A surface of small hydrophobic patches and exposed polar groups poses a double problem: a binder must cover it closely while supplying partners for the groups it takes out of water. The site considered here, on a bacterial secondary thiamine-phosphate synthase enzyme, is such a surface, with alanines beside glutamine and glutamate on a helix. The binder is a 117-residue nanobody. All structures, and the effects inferred for each sequence change, are computed rather than measured.

Target sequence: MDVIEVSSQRRRQLVDVTTFIQEAVAASGVTDGICHVAVPHTTAAVLLNENADPAVGEDILNALTAVLPTISWRHSEGNSDAHFLSTLVGHSVAVPISTSELSLGRWQAVYLLELDGPRRREIWVTCLRA

Starting binder sequence: QVQLVESGGGLVQPGGSLRLSCAASRSLDNVYIAGWYRQAPGKERESVASHFSSRPPAYADSVKGRFTISRDNAKNTVYLQMNSLKPEDTAVYYCTTREYGERPPSWGQGTQVTVSS

Numbering runs sequentially along each chain, without an antibody scheme. At the start, the binder meets the target helix from Thr19 to Ala27 with Tyr32 and Ile33 of CDR1, Phe52 through Arg55 and Ala58 of CDR2, and Tyr100 of CDR3. Binder Arg55 and Arg98 form salt bridges with target Asp2 and Glu101, respectively. Each variant is made from, and compared with, the best design so far, called the template.

## Variant 1: S50N+R98Y

The S50N+R98Y variant is predicted to bind more strongly than the starting design. Binder position 50 only grazes target Ala26, as either serine or asparagine. Position 98 gives up its salt bridge with target Glu101, and the new tyrosine lies against target Gln22 and hydrogen-bonds to the backbone of Ser100. Elsewhere, binder framework residue Tyr37 now meets target Ser100, while binder Arg103 reaches target Leu104 and the backbone of Gln108. The broader interface may explain the gain, although neither replacement is tested alone. Both enter the template.

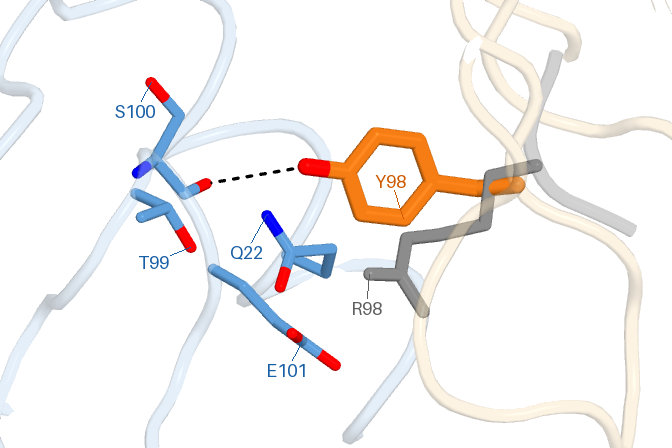
The R98Y replacement, with the old side chain in gray, the new one in orange, and target Gln22, Thr99, Ser100 and Glu101 in blue. Only one of the repeated predictions is pictured each time, with dashes for its possible hydrogen bonds; a bond that most other predictions lack is treated as absent in the text.

## Variant 2: F52S+S54K

The binder receives F52S+S54K, and the predicted outcome is a steep decline in binding. In the template, Phe52 covers target Glu23, Ala26 and Ala27, while Ser54 touches target Phe20 and hydrogen-bonds to Glu23 through both backbone and side chain. The variant cannot be placed reliably on the target. Loss of either the aromatic cover or the hydroxyl could be responsible, and neither replacement is kept.

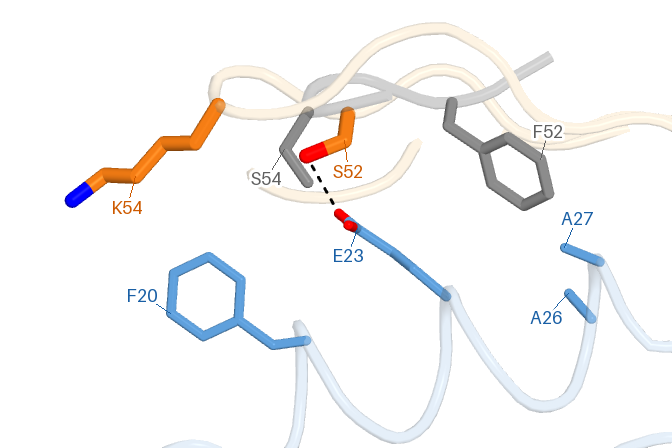
F52S+S54K with target Phe20, Glu23, Ala26 and Ala27.

## Variant 3: Y32T+S53G

The modelled interaction between the target and the Y32T+S53G variant suffers greatly. Binder Tyr32 ordinarily spans target Thr19, Gln22 and Glu23, and in this template Ser53 offers both backbone and side-chain hydrogen bonds to that glutamate. No dependable bound arrangement emerges. Threonine may be too short to stand in for the ring, or glycine may loosen CDR2. The template stands.

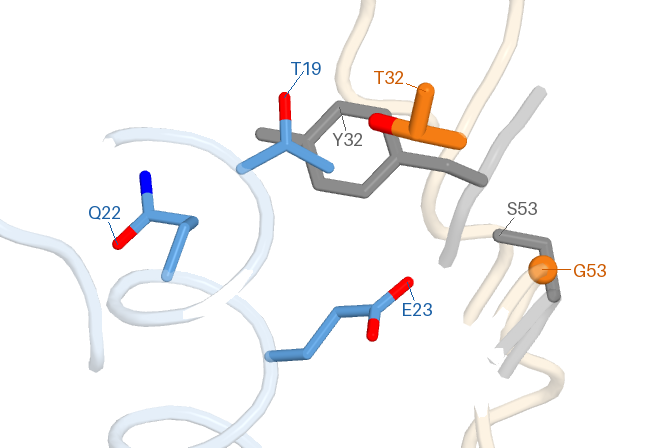
Y32T+S53G beside target Thr19, Gln22 and Glu23.

## Variant 4: P105G

With P105G on the binder, predicted affinity increases relative to the template. Binder Pro105 rests against target Glu101, whereas glycine makes a backbone hydrogen bond to it, and binder Tyr98 gains contact with the same glutamate. Proline has no amide hydrogen to donate, so its replacement plausibly frees the main chain to serve as a partner for this acidic residue. P105G joins S50N+R98Y in the template.

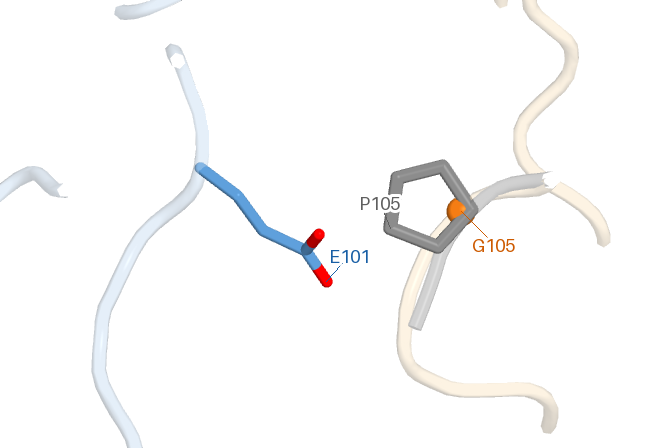
P105G next to target Glu101.

## Variant 5: R103Y

The R103Y variant is expected to bind far less strongly than the template. Binder Arg103 lies along target Leu104 and hydrogen-bonds to the target backbone at Gly105, Arg106 and Gln108. Tyrosine instead contacts target Glu101 and bonds to the backbone of Leu102. A guanidinium group can donate to several carbonyls at once, a role that a single hydroxyl probably cannot fill. Arginine stays.

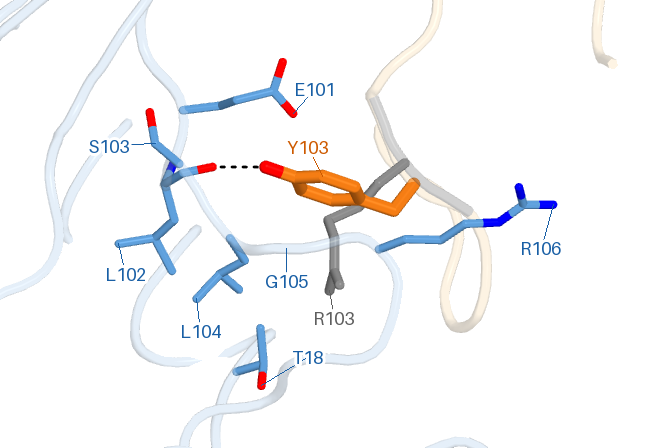
R103Y with target Thr18 and the stretch from Glu101 to Arg106.

## Variant 6: Y98W+R103K

The change Y98W+R103K leaves computed binding about the same. Tryptophan keeps the contacts of binder Tyr98 with target Gln22 and Glu101, adding contact with Ser100 and a hydrogen bond to Glu101. Lysine preserves the contacts of binder Arg103 with target Leu104 and the nearby backbone, suggesting that another long, cationic donor can serve there. A gain at one position could conceal a loss at the other, however. The pair is not adopted.

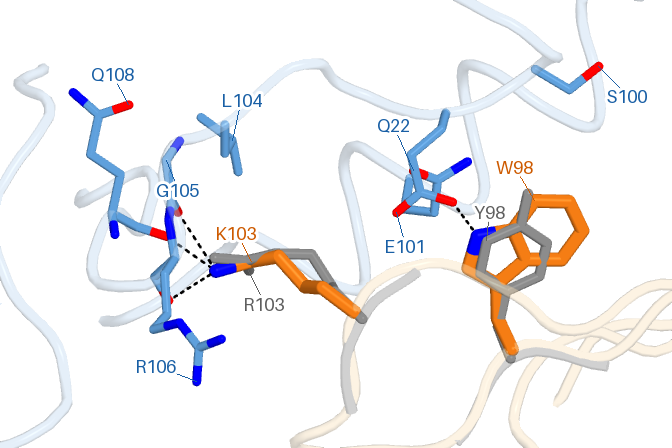
Y98W+R103K among target Gln22, Ser100, Glu101, Leu104, Gly105, Arg106 and Gln108.

## Variant 7: Y32F

The predicted interaction suffers in the Y32F variant. Like binder Tyr32, phenylalanine lies across target Thr19, Gln22 and Glu23, so the contacts do not explain the decline. The hydroxyl is the only chemical difference and may suit these polar surroundings. Tyrosine is retained.

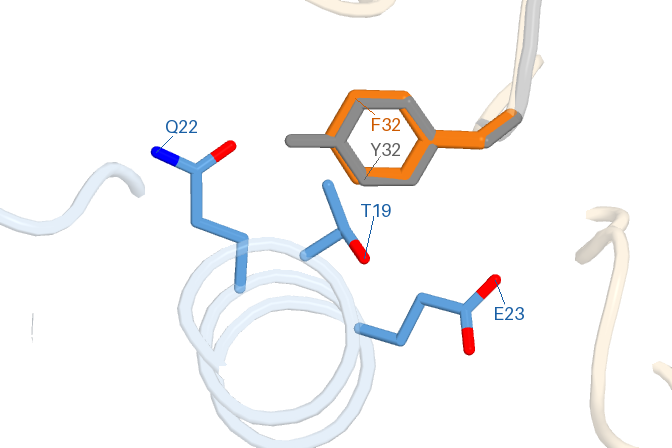
Y32F against target Thr19, Gln22 and Glu23.

## Variant 8: P104K

With P104K, computed affinity falls below that of the template. Binder Pro104 makes only glancing contact with target Glu101. Lysine forms a salt bridge with it, and binder Tyr98 gains a hydrogen bond to it as well. An exposed ion pair often yields little after the cost of shedding water, and proline may be more useful for restraining CDR3. The replacement is set aside.

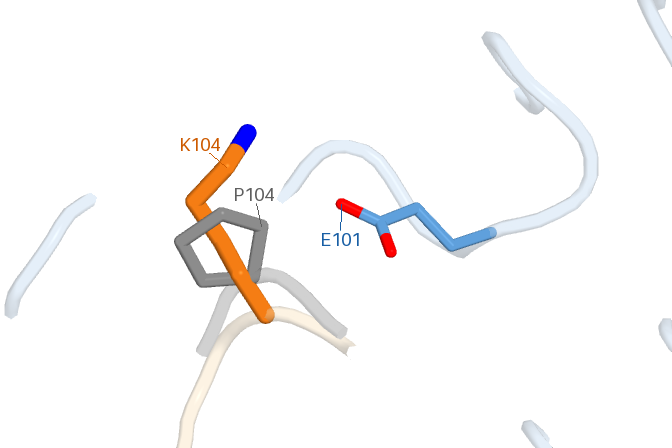
P104K beside target Glu101.

## Variant 9: F52Y

The F52Y variant is predicted to bind much more weakly than the template. Binder Phe52 sits over target Glu23, Ala26 and Ala27, but with tyrosine no trustworthy complex is obtained. Alanine methyl groups offer a hydroxyl no hydrogen-bonding partner, so the added group may be crowded or left unsatisfied. Phenylalanine remains.

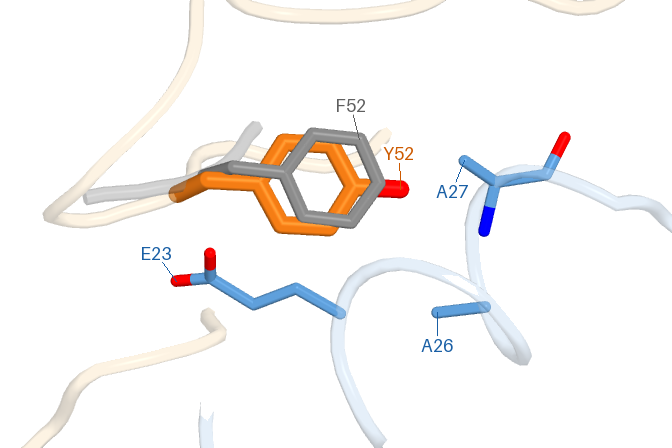
F52Y with target Glu23, Ala26 and Ala27.

## Variant 10: Y32L+G105D

Introducing Y32L+G105D brings a large decline in predicted binding. In the template, Tyr32 covers target Thr19, Gln22 and Glu23, and the backbone of binder Gly105 bonds to target Glu101. The variant's placement is too uncertain to assign contacts. Leucine lacks the flat ring and its hydroxyl, and aspartate would bring negative charge near a glutamate, so either might be at fault. Neither is carried forward.

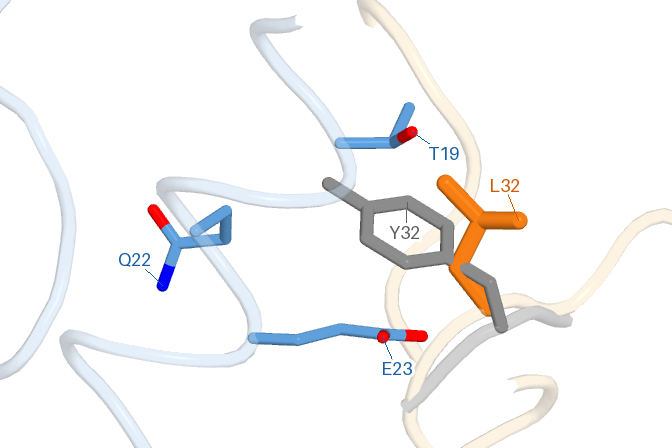
Y32L near target Thr19, Gln22 and Glu23.

## Variant 11: I33R

The modelled interaction suffers severely with I33R. Binder Ile33 fits against target Gln22, Glu23 and Ala26, while the arginine variant finds no convincing position on the target. Although a glutamate is close, this spot probably presents mostly hydrocarbon, from the alanine methyl and the stems of the polar side chains, and would accommodate a long charged group poorly. The template is unchanged.

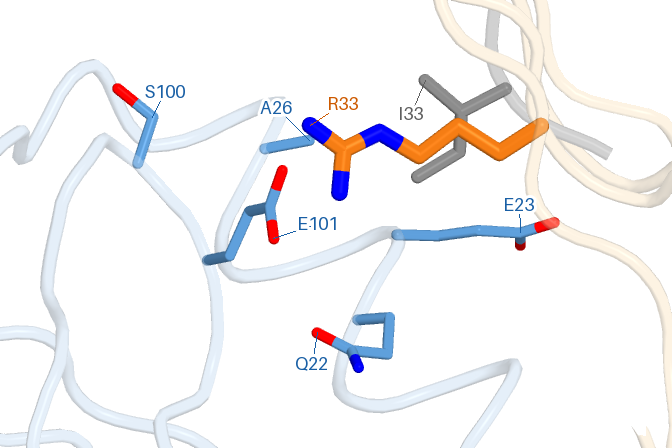
I33R with target Gln22, Glu23, Ala26, Ser100 and Glu101.

## Variant 12: P104S

With P104S, expected affinity decreases relative to the template. Serine, like proline, only brushes target Glu101. Binder Tyr98 gains a hydrogen bond to that glutamate, but binder Arg103 loses its bond to the backbone of target Gly105. Since lysine and serine both fall short, Pro104 probably helps by shaping its own loop, and it is kept.

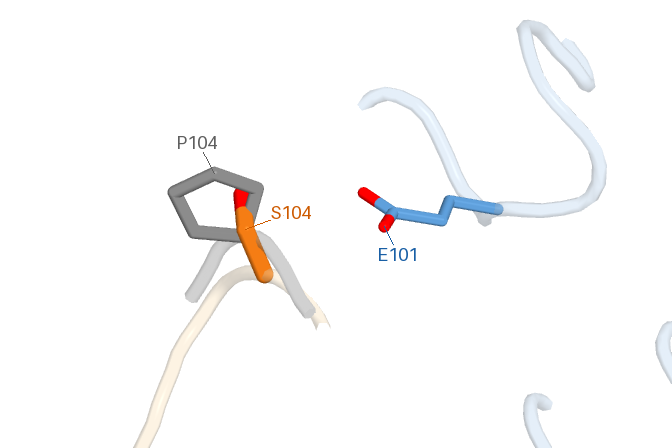
P104S near target Glu101.

## Variant 13: S53R

The S53R variant is predicted to bind about as strongly as the template. In the current template, Ser53 holds target Glu23 through its backbone alone, and arginine preserves that hydrogen bond without adding a salt bridge. The side chain appears to contribute little, and serine stays.

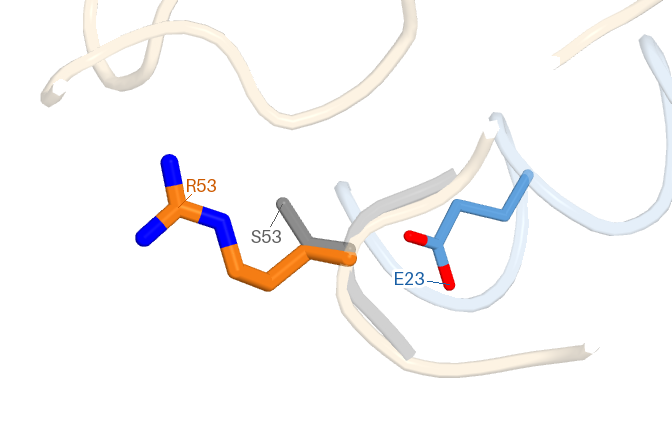
S53R beside target Glu23.

## Variant 14: N50G+G105L

The binder receives N50G+G105L, and computed binding declines sharply. Position 50 loses its marginal contact with target Ala26. Leucine at binder position 105 keeps the backbone hydrogen bond to target Glu101 and adds packing against Ser100 and Glu101, so the contacts offer no clear explanation. Glycine might destabilize the base of CDR2, or leucine might strain CDR3. Both replacements are discarded.

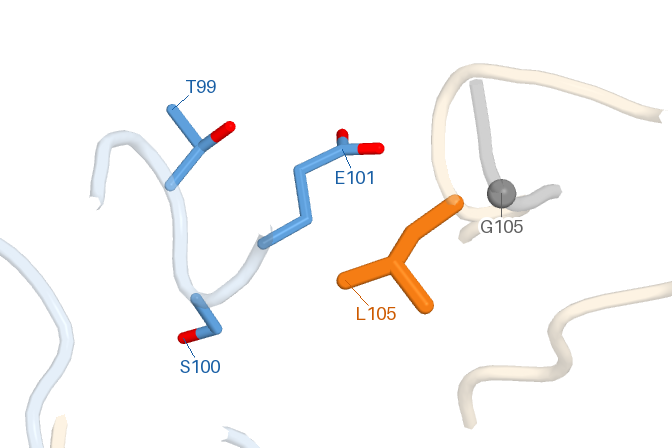
G105L with target Thr99, Ser100 and Glu101.

## Variant 15: I33S

The predicted interaction between the target and the I33S variant weakens greatly. Where isoleucine meets target Gln22, Glu23 and Ala26, serine scarcely reaches the alanine, and binder Arg55 also loses contact with target Ala24. Together with I33R, this suggests that the position needs compact hydrophobic bulk. Isoleucine is retained.

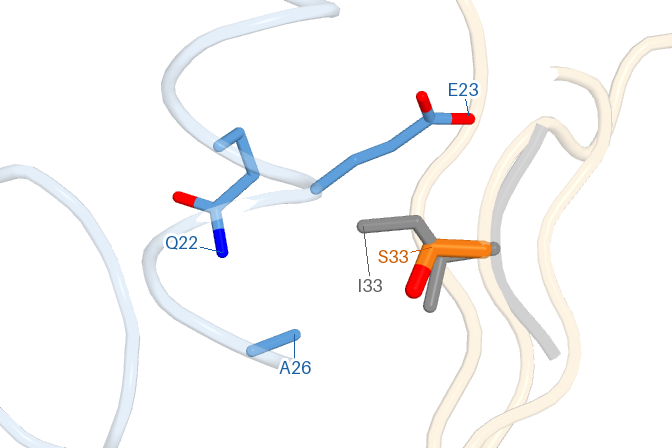
I33S against target Gln22, Glu23 and Ala26.

## Variant 16: S54V+R103F

With S54V+R103F, modelled affinity drops far below that of the template. Valine loses the contact of binder Ser54 with target Phe20 and its hydrogen bonds to Glu23, which it now hardly reaches. Phenylalanine at binder position 103 touches target Gln22, Glu101, Leu102 and Leu104 but makes none of arginine's bonds to the backbone.

The disturbance spreads. Although binder Tyr98 gains a hydrogen bond to target Glu101, binder Tyr32, Ser53 and Arg55 lose their respective contacts with target Gln22, Glu23 and Ala24. Nonpolar packing seems a poor exchange for the lost hydrogen bonds, though the share of each replacement is unknown. The template stands.

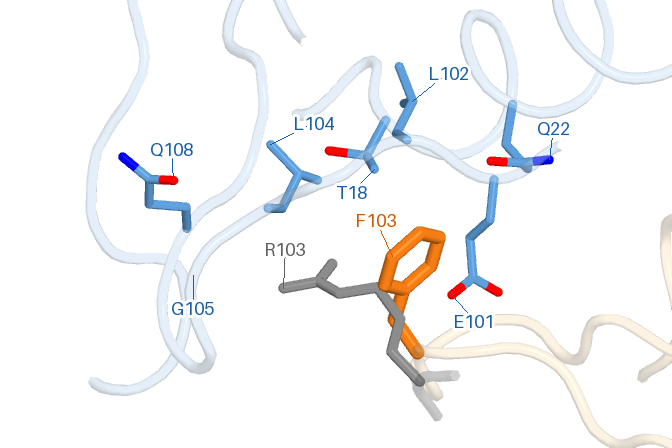
R103F among target Thr18, Gln22, Glu101, Leu102, Leu104, Gly105 and Gln108.

## Variant 17: S53D

The S53D variant is expected to bind about as well as the template. The backbone hydrogen bond to target Glu23 again persists. Tolerance of both charges beside a glutamate supports the inference that binder position 53 works through its main chain. The replacement is not adopted.

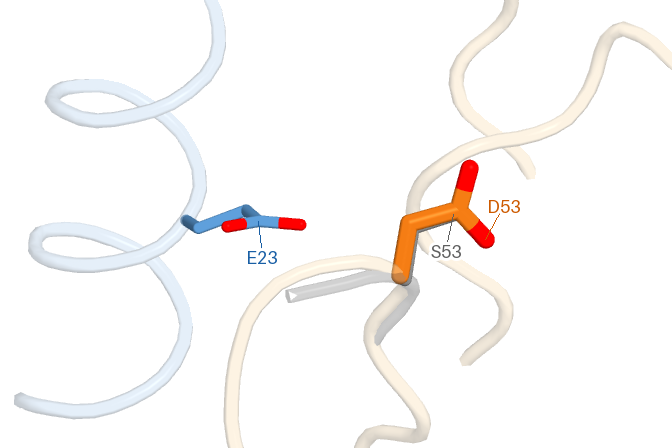
S53D next to target Glu23.

## Variant 18: R55W+Y100H

The change R55W+Y100H produces a large decline in predicted binding. Binder Arg55 pairs with target Asp2 and rests on Ala24, while binder Tyr100 lies against target Thr19. No reliable binding geometry is found for the variant. Tryptophan cannot make the salt bridge, and histidine offers a smaller ring, but the two effects cannot be separated. Neither replacement is kept.

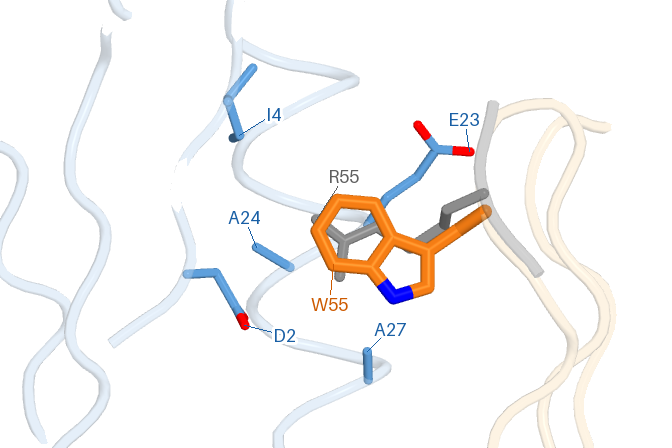
R55W with target Asp2, Ile4, Glu23, Ala24 and Ala27.

## The resulting design and what the target favors

The best design is variant 4, which carries S50N+R98Y+P105G. Its interface is modelled with confidence, and it is predicted to bind far better than the starting nanobody.

Final binder sequence: QVQLVESGGGLVQPGGSLRLSCAASRSLDNVYIAGWYRQAPGKERESVANHFSSRPPAYADSVKGRFTISRDNAKNTVYLQMNSLKPEDTAVYYCTTYEYGERPGSWGQGTQVTVSS

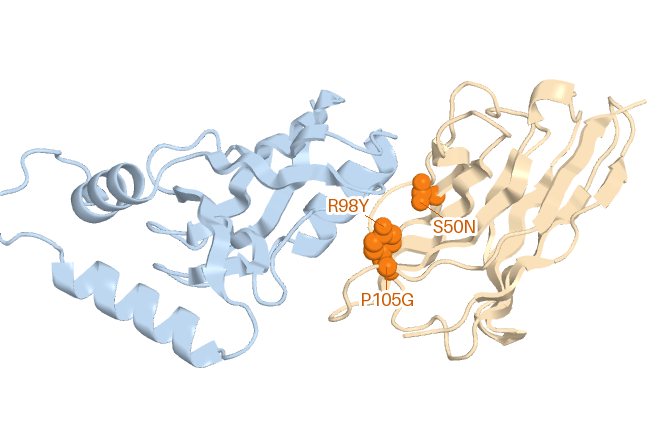
The final complex, with the target in pale blue, the binder in pale orange, and side chains that differ from the start as orange spheres.

Along the target helix, the predictions favor tyrosine at binder position 32, a compact hydrophobe such as isoleucine at 33, and an unsubstituted phenyl ring at 52 over the alanines. Target Glu23 takes hydrogen bonds from the CDR2 backbone and the hydroxyl of binder Ser54, while position 53 accepts either charge. Binder Ser54, Arg55 and Tyr100 seem worth preserving, although the evidence comes only from paired replacements.

Toward the target's loop region, the favored designs have an aromatic residue at binder position 98, between target Gln22 and Glu101, and a long cationic donor at 103 to meet the backbone beyond target Leu104. They keep proline at binder position 104 and place glycine at 105, whose backbone can bond to target Glu101.

The predictions argue against small polar or long charged residues at binder position 33, adding a hydroxyl at 52, removing one at 32, and placing an aromatic ring at 103. They also caution against trading binder Pro104 for a salt bridge, since an added contact need not improve predicted binding.